The starting design is an antibody Fv directed at a peptide ABC transporter ATP-binding protein from Bacillus. Residues are numbered sequentially along each chain shown, not by an antibody scheme.

Target: MKQKVQYDYLFEDELSKNVINDLGGQFKLIFDDFDKNGYLTIYQNKKELEMFLGNHVTTTELANEFTSDYFSTNKNYKVTYKSKPSLFNYERPRTVTKVKKGLFLVKQNDLILEFKYVPEIDGFRISEITYLK

Starting design: VH: QVQLQESGPGLVKPSETLSLTCTVSGFSISIAYLHWVRQAPGKGLEWLGVIVVGVRTVYNTPFTSRLTISVDTSKNQFSLKLSSVTAADTAVYYCARPLQSRFAHWGQGTLVTVSS VL: EIVLTQSPDFQSVTPKEKVTITCRASQSILSSLHWYQQKPDQSPKLLIKHASTLQSGIPSRFSGSGSGTDFTLTINSLEAEDAATYYCQQQFGLRATFGQGTKLEIK

Computed backbone of the complex, before any changes:
Amino acid sequence: MKQKVQYDYLFEDELSKNVINDLGGQFKLIFDDFDKNGYLTIYQNKKELEMFLGNHVTTTELANEFTSDYFSTNKNYKVTYKSKPSLFNYERPRTVTKVKKGLFLVKQNDLILEFKYVPEIDGFRISEITYLK
Amino acid sequence: QVQLQESGPGLVKPSETLSLTCTVSGFSISIAYLHWVRQAPGKGLEWLGVIVVGVRTVYNTPFTSRLTISVDTSKNQFSLKLSSVTAADTAVYYCARPLQSRFAHWGQGTLVTVSS
Amino acid sequence: EIVLTQSPDFQSVTPKEKVTITCRASQSILSSLHWYQQKPDQSPKLLIKHASTLQSGIPSRFSGSGSGTDFTLTINSLEAEDAATYYCQQQFGLRATFGQGTKLEIK
Repeated sequence: MKQKVQYDYLFEDELSKNVINDLGGQFKLIFDDFDKNGYLTIYQNKKELEMFLGNHVTTTELANEFTSDYFSTNKNYKVTYKSKPSLFNYERPRTVTKVKKGLFLVKQNDLILEFKYVPEIDGFRISEITYLK
Repeated sequence: QVQLQESGPGLVKPSETLSLTCTVSGFSISIAYLHWVRQAPGKGLEWLGVIVVGVRTVYNTPFTSRLTISVDTSKNQFSLKLSSVTAADTAVYYCARPLQSRFAHWGQGTLVTVSS
Repeated sequence: EIVLTQSPDFQSVTPKEKVTITCRASQSILSSLHWYQQKPDQSPKLLIKHASTLQSGIPSRFSGSGSGTDFTLTINSLEAEDAATYYCQQQFGLRATFGQGTKLEIK
């Protein structure tokens, strides 16, 4: 009984491989979704992309910062990227460090993703991206 | 606490417009997402579409000519209108709120019957 | 459009048995596959998120696995209360799709 309760708590609190891949992988999927002219195809405007990220992947603040830093809208209201950052590759190895309960750092090459457990959604959000040089 | 509640007429005549309202509480409507999902009696769940408030709507392909999803921020409500209904549109209609690609919150559902 | 195909459509099972339900996606969706339980006259209830993460309050006899295109929901030692219809669901961009459902009945 005690081990089951303790195990269930840790399981709910643990950052799983699937969650890392699912959330971290979204950035690569977004940049894989540009057509040959450099236009984003799934999301029709920058606000839509920002809202997707903030609702499904990151904190709201990070979603705003990331889309402002890396994307622009051209005169035809198409989304293009200003520059392409280092992207998490869900098919490659990474190092996972637990900083404290509900807070993890996932490092891959020069990229660090901070994963923060958010009790209100019973799940993780990427709360910070750090690029090492 | 997030709550979603569907409401509207339970009976609609063929060729008329089905109209439903989802009243929401417990989250900010100004940046809200809302999906509509339906389920015909004895059948599976069918995604109808989503409104991203202030941005746009996206409809499942079979419904693009008949479906309108809208929002009234003053009433904290989302609406669904489905025109030219037939008996095939008889279903329980749900509104649902997504979190991280999953439907974390569902209304209780409202049955709409399309019959003469 | 991403199509989710569940198997089987129906299964009649005896309590205490292990039950396996599969969901296949028409293209890779990483681990963005979620499982729901629906009992008669009720809204769907989230069981498993991100293919393998158990939702809070869900009994540990439920588990999920898979990534890419092939996913599995497992119920170890079925209970009578587990009689229900089970759905997989994904969202890519703003569009969502559901599997056709798997109905479990108690024999």

VH rests against the target's helical residues E48, M51, N55 and H56, and its CDR-H3 loop reaches target I121. VL hydrogen-bonds to target N18 and D22 and forms a salt bridge with target D122. All structures and binding outcomes here are computed, and none has been tested by experiment.

Could VL S52M boost the binder's affinity for the target?

Result: No, it is predicted to reduce binding. In CDR-L2, the serine hydrogen-bonds to target N18. Methionine has no hydroxyl to make that bond, a plausible cost, though the design cannot be placed reliably. The start remains the incumbent, meaning the best design so far.

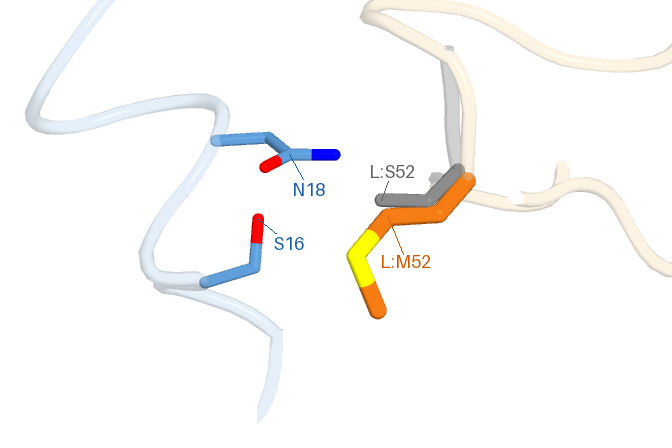
VL S52M beside target S16 and N18, with the old side chain gray, the new one orange and target residues blue. Each close-up shows one of several predicted models, with close polar atoms joined by dashes; the text counts only contacts that most of the models share.

Following VH Y33F, how does the binder compare with the incumbent?

Result: It is predicted to bind better, and the swap is carried forward. The CDR-H1 tyrosine lies against target M51 and N55 and hydrogen-bonds to the backbone of F52. Phenylalanine gives up that bond but packs against all three, plus target H56, suggesting that this patch prefers a plain aromatic ring. VH R56 also gains a hydrogen bond to the backbone of target I42.

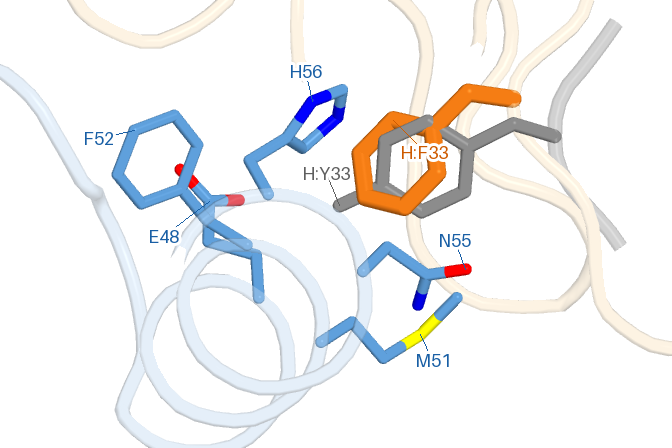
VH Y33F with target M51, F52, N55 and H56.

Does VL K49T disrupt the binder's association with the target?

Result: Yes, modelled association is severely disrupted, so the incumbent stays. This framework lysine forms a salt bridge with target D122 and hydrogen-bonds to its backbone. The new arrangement is uncertain, but short, uncharged threonine is unlikely to replace either interaction.

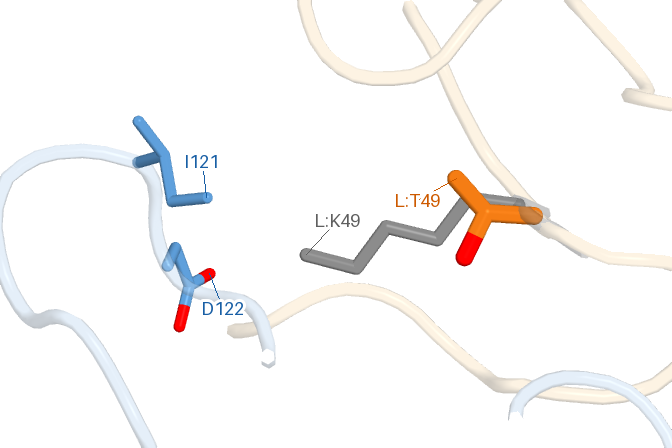
VL K49T near target I121 and D122.

Were the binder to carry VL T53R, how would it fare against the incumbent?

Result: It is expected to bind worse, and the swap is dropped. The CDR-L2 threonine only grazes target S16 and V19. No dependable pose emerges with arginine, so trouble accommodating its length or charge is just a possibility.

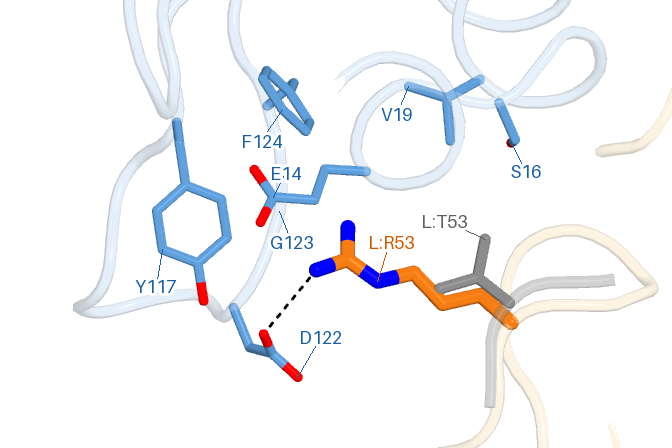
VL T53R among target S16, V19, D122 and F124.

In which direction does VH R102Y push binding?

Result: Upward, by prediction, making this design the incumbent. Either residue at this CDR-H3 position hydrogen-bonds to the backbone of target I121. Elsewhere, VH R56 gains a hydrogen bond to target Q44, while VH P98 and S101 lose contacts with target H56. These mixed changes do not clearly explain the gain.

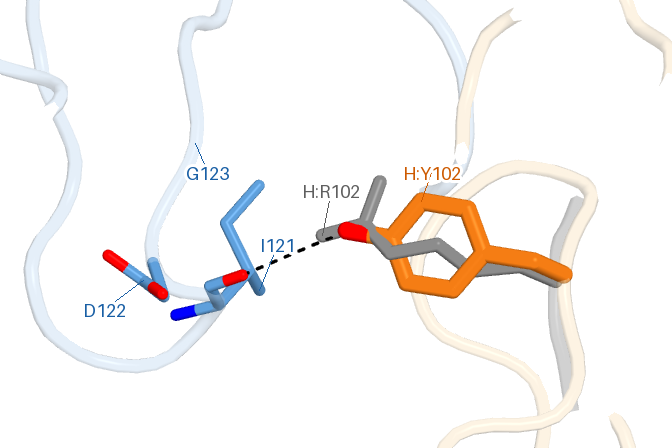
VH R102Y alongside target I121, D122 and G123.

Could VL T53L strengthen the binder's hold on the target?

Result: Yes, it is predicted to boost binding, and leucine is kept. In the current incumbent, the threonine rests against target F11, whereas leucine settles against target S16. Given the arginine result, this spot seems to welcome a moderately larger side chain if it is nonpolar.

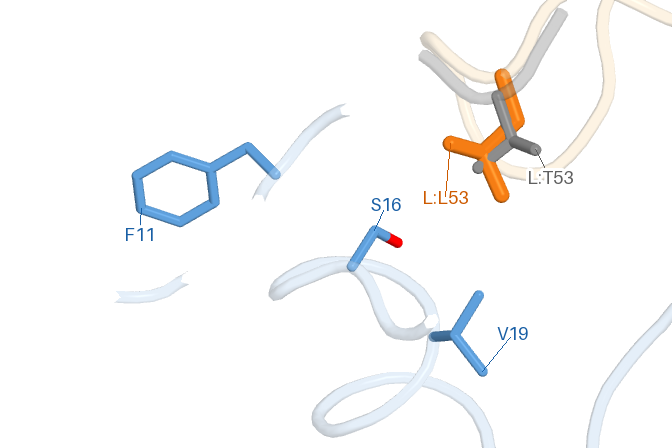
VL T53L with target F11, S16 and V19.

After VH R56K, how does binding compare with the incumbent's?

Result: Computed binding is far worse, so arginine stays. From CDR-H2, it packs against target Q44 and E48 and forms a salt bridge with E48. Lysine keeps both interactions with E48 but loses Q44. Positive charge alone appears insufficient, and arginine's broad, flat guanidinium group may supply the fit.

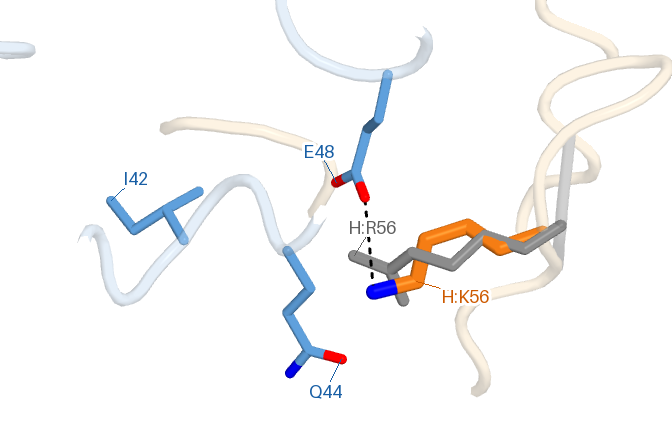
VH R56K beside target I42, Q44 and E48.

Does VH V55I disrupt association with the target?

Result: No, predicted association is essentially unaffected, and valine is retained. This CDR-H2 valine touches target E48, while isoleucine also reaches K47 and M51. VH I31 gains contact with target M51 too, but VL Q91 loses its hydrogen bond to target H56, perhaps offsetting the added packing.

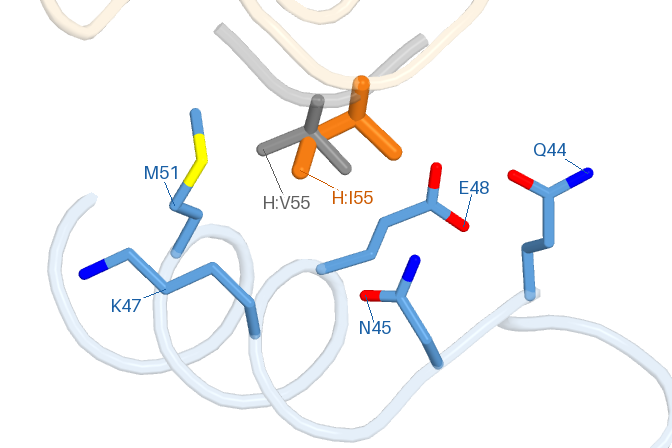
VH V55I near target K47, E48 and M51.

If the binder carried VL L94P, how would it fare relative to the incumbent?

Result: It is expected to be on par, so the swap is not adopted. The CDR-L3 leucine leans on target Y43 and E48, whereas proline merely brushes these and I42. VH V55 gains contact with target K47, VH R56 loses its packing against target E48, and VH Q100 loses a hydrogen bond to the backbone of target H56. The leucine's packing seems dispensable.

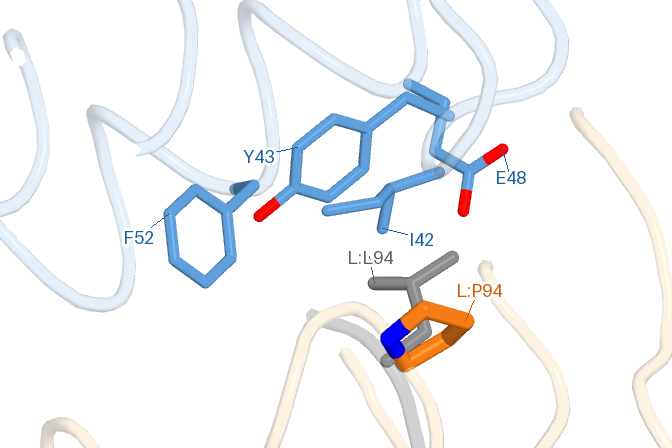
VL L94P with target I42, Y43 and E48.

Which way does VH R56Y move binding?

Result: Sharply downward in the prediction, leaving the incumbent in place. Tyrosine cannot reproduce arginine's salt bridge with target E48, and how this design sits is unresolved. Together with the lysine result, this suggests the site needs both arginine's charge and its shape.

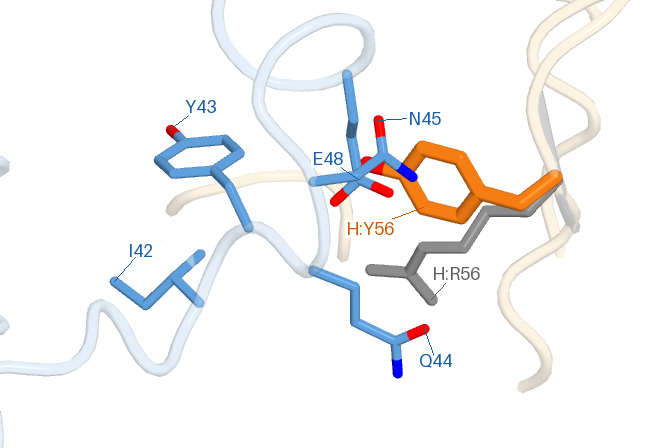
VH R56Y laid onto the earlier design's pose, near target I42, Q44 and E48.

Could VH I31L boost affinity for the target?

Result: No, binding is predicted to stay level, and isoleucine remains. This CDR-H1 residue skims target M51 and N55. Leucine sits more firmly against M51, but extra contact here apparently adds little.

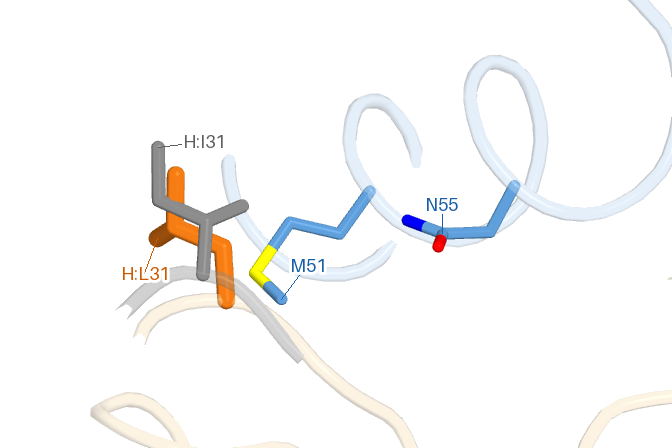
VH I31L beside target M51 and N55.

Following VH Q100I, how does the design compare with the incumbent?

Result: It is predicted to bind far worse and is set aside. The CDR-H3 glutamine nestles against target H56 and I121, hydrogen-bonds to the backbones of target H56 and F124, and bonds to H56 through its own backbone. Isoleucine's contacts cannot be assigned with confidence, but its side chain cannot form hydrogen bonds, which probably matters here.

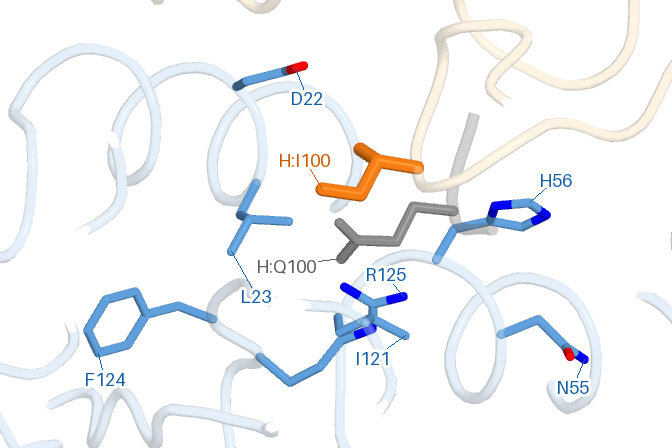
VH Q100I among target N55, H56, I121 and F124.

Does VH V52A disturb the binder's association with the target?

Result: No, modelled association is about the same, and the incumbent stands. Both valine and alanine at this CDR-H2 position contact target M51, so a small nonpolar side chain appears sufficient.

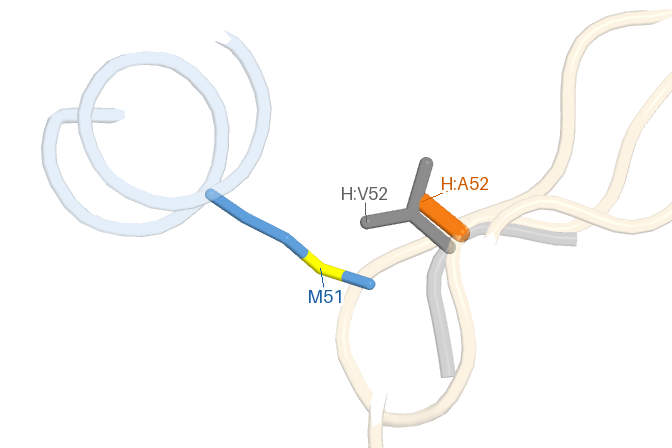
VH V52A next to target M51.

Were the binder to carry VH L99V, how would it fare?

Result: It is expected to bind better than the incumbent, which it replaces. Leucine and valine both pack against target I121 from CDR-H3, so the contacts do not explain the gain. The shorter, beta-branched valine may suit the loop's shape better.

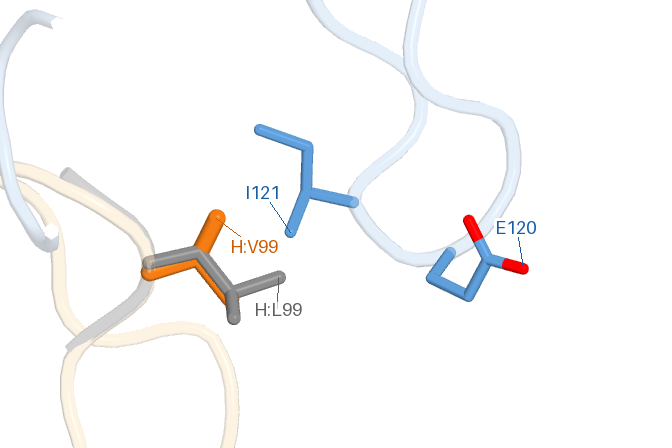
VH L99V with target E120 and I121.

In which direction does VL K49R push binding?

Result: Neither way; predicted binding stays put, and lysine is kept. Arginine preserves both the salt bridge with target D122 and the hydrogen bond to its backbone. Set beside the threonine result, this points to a need for a long, positive side chain, which either residue meets.

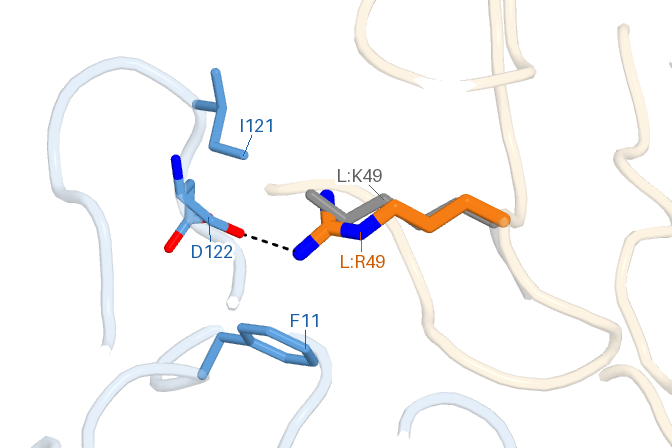
VL K49R near target F11, I121 and D122.

The best design overall carries VH Y33F+L99V+R102Y and VL T53L. It is predicted to bind far better than the start, with a confidently modelled interface.

Final design: VH: QVQLQESGPGLVKPSETLSLTCTVSGFSISIAFLHWVRQAPGKGLEWLGVIVVGVRTVYNTPFTSRLTISVDTSKNQFSLKLSSVTAADTAVYYCARPVQSYFAHWGQGTLVTVSS VL: EIVLTQSPDFQSVTPKEKVTITCRASQSILSSLHWYQQKPDQSPKLLIKHASLLQSGIPSRFSGSGSGTDFTLTINSLEAEDAATYYCQQQFGLRATFGQGTKLEIK

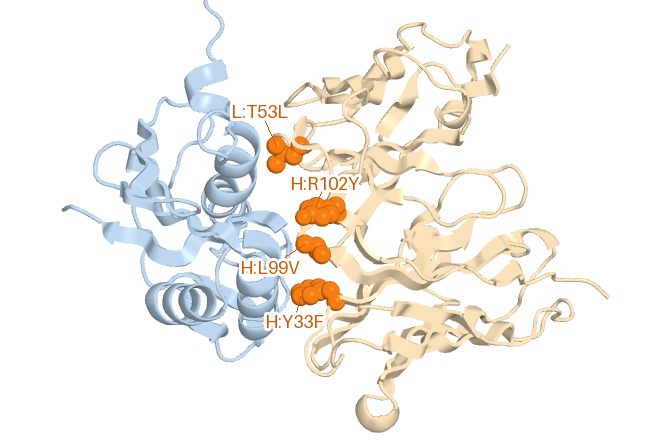
The whole final complex, with the target pale blue, the binder pale orange and side chains that differ from the start as orange spheres.

What does this target want from a binder?

The predictions favor three polar anchors: arginine at VH 56 against target Q44 and E48, glutamine at VH 100 bonding to the target backbone at H56 and F124, and lysine or arginine at VL 49 paired with target D122. They also favor serine over methionine at VL 52, facing target N18. VL S31, S32 and H50 hydrogen-bond to the target's N18 and D22 patch, though no swap probes them.

Around these anchors, the predictions prefer phenylalanine at VH 33 against target M51, N55 and H56, valine at VH 99 against target I121, and leucine at VL 53 beside target S16. Tyrosine is preferred at VH 102, although it is not among the final design's main contacts. The swaps tried at VH 31, 52 and 55 and VL 94 make little difference, so more contact does not by itself mean better predicted binding. The changes to avoid are removing an anchor's charge or hydrogen-bonding groups, placing arginine at VL 53, and treating lysine as a stand-in for arginine at VH 56.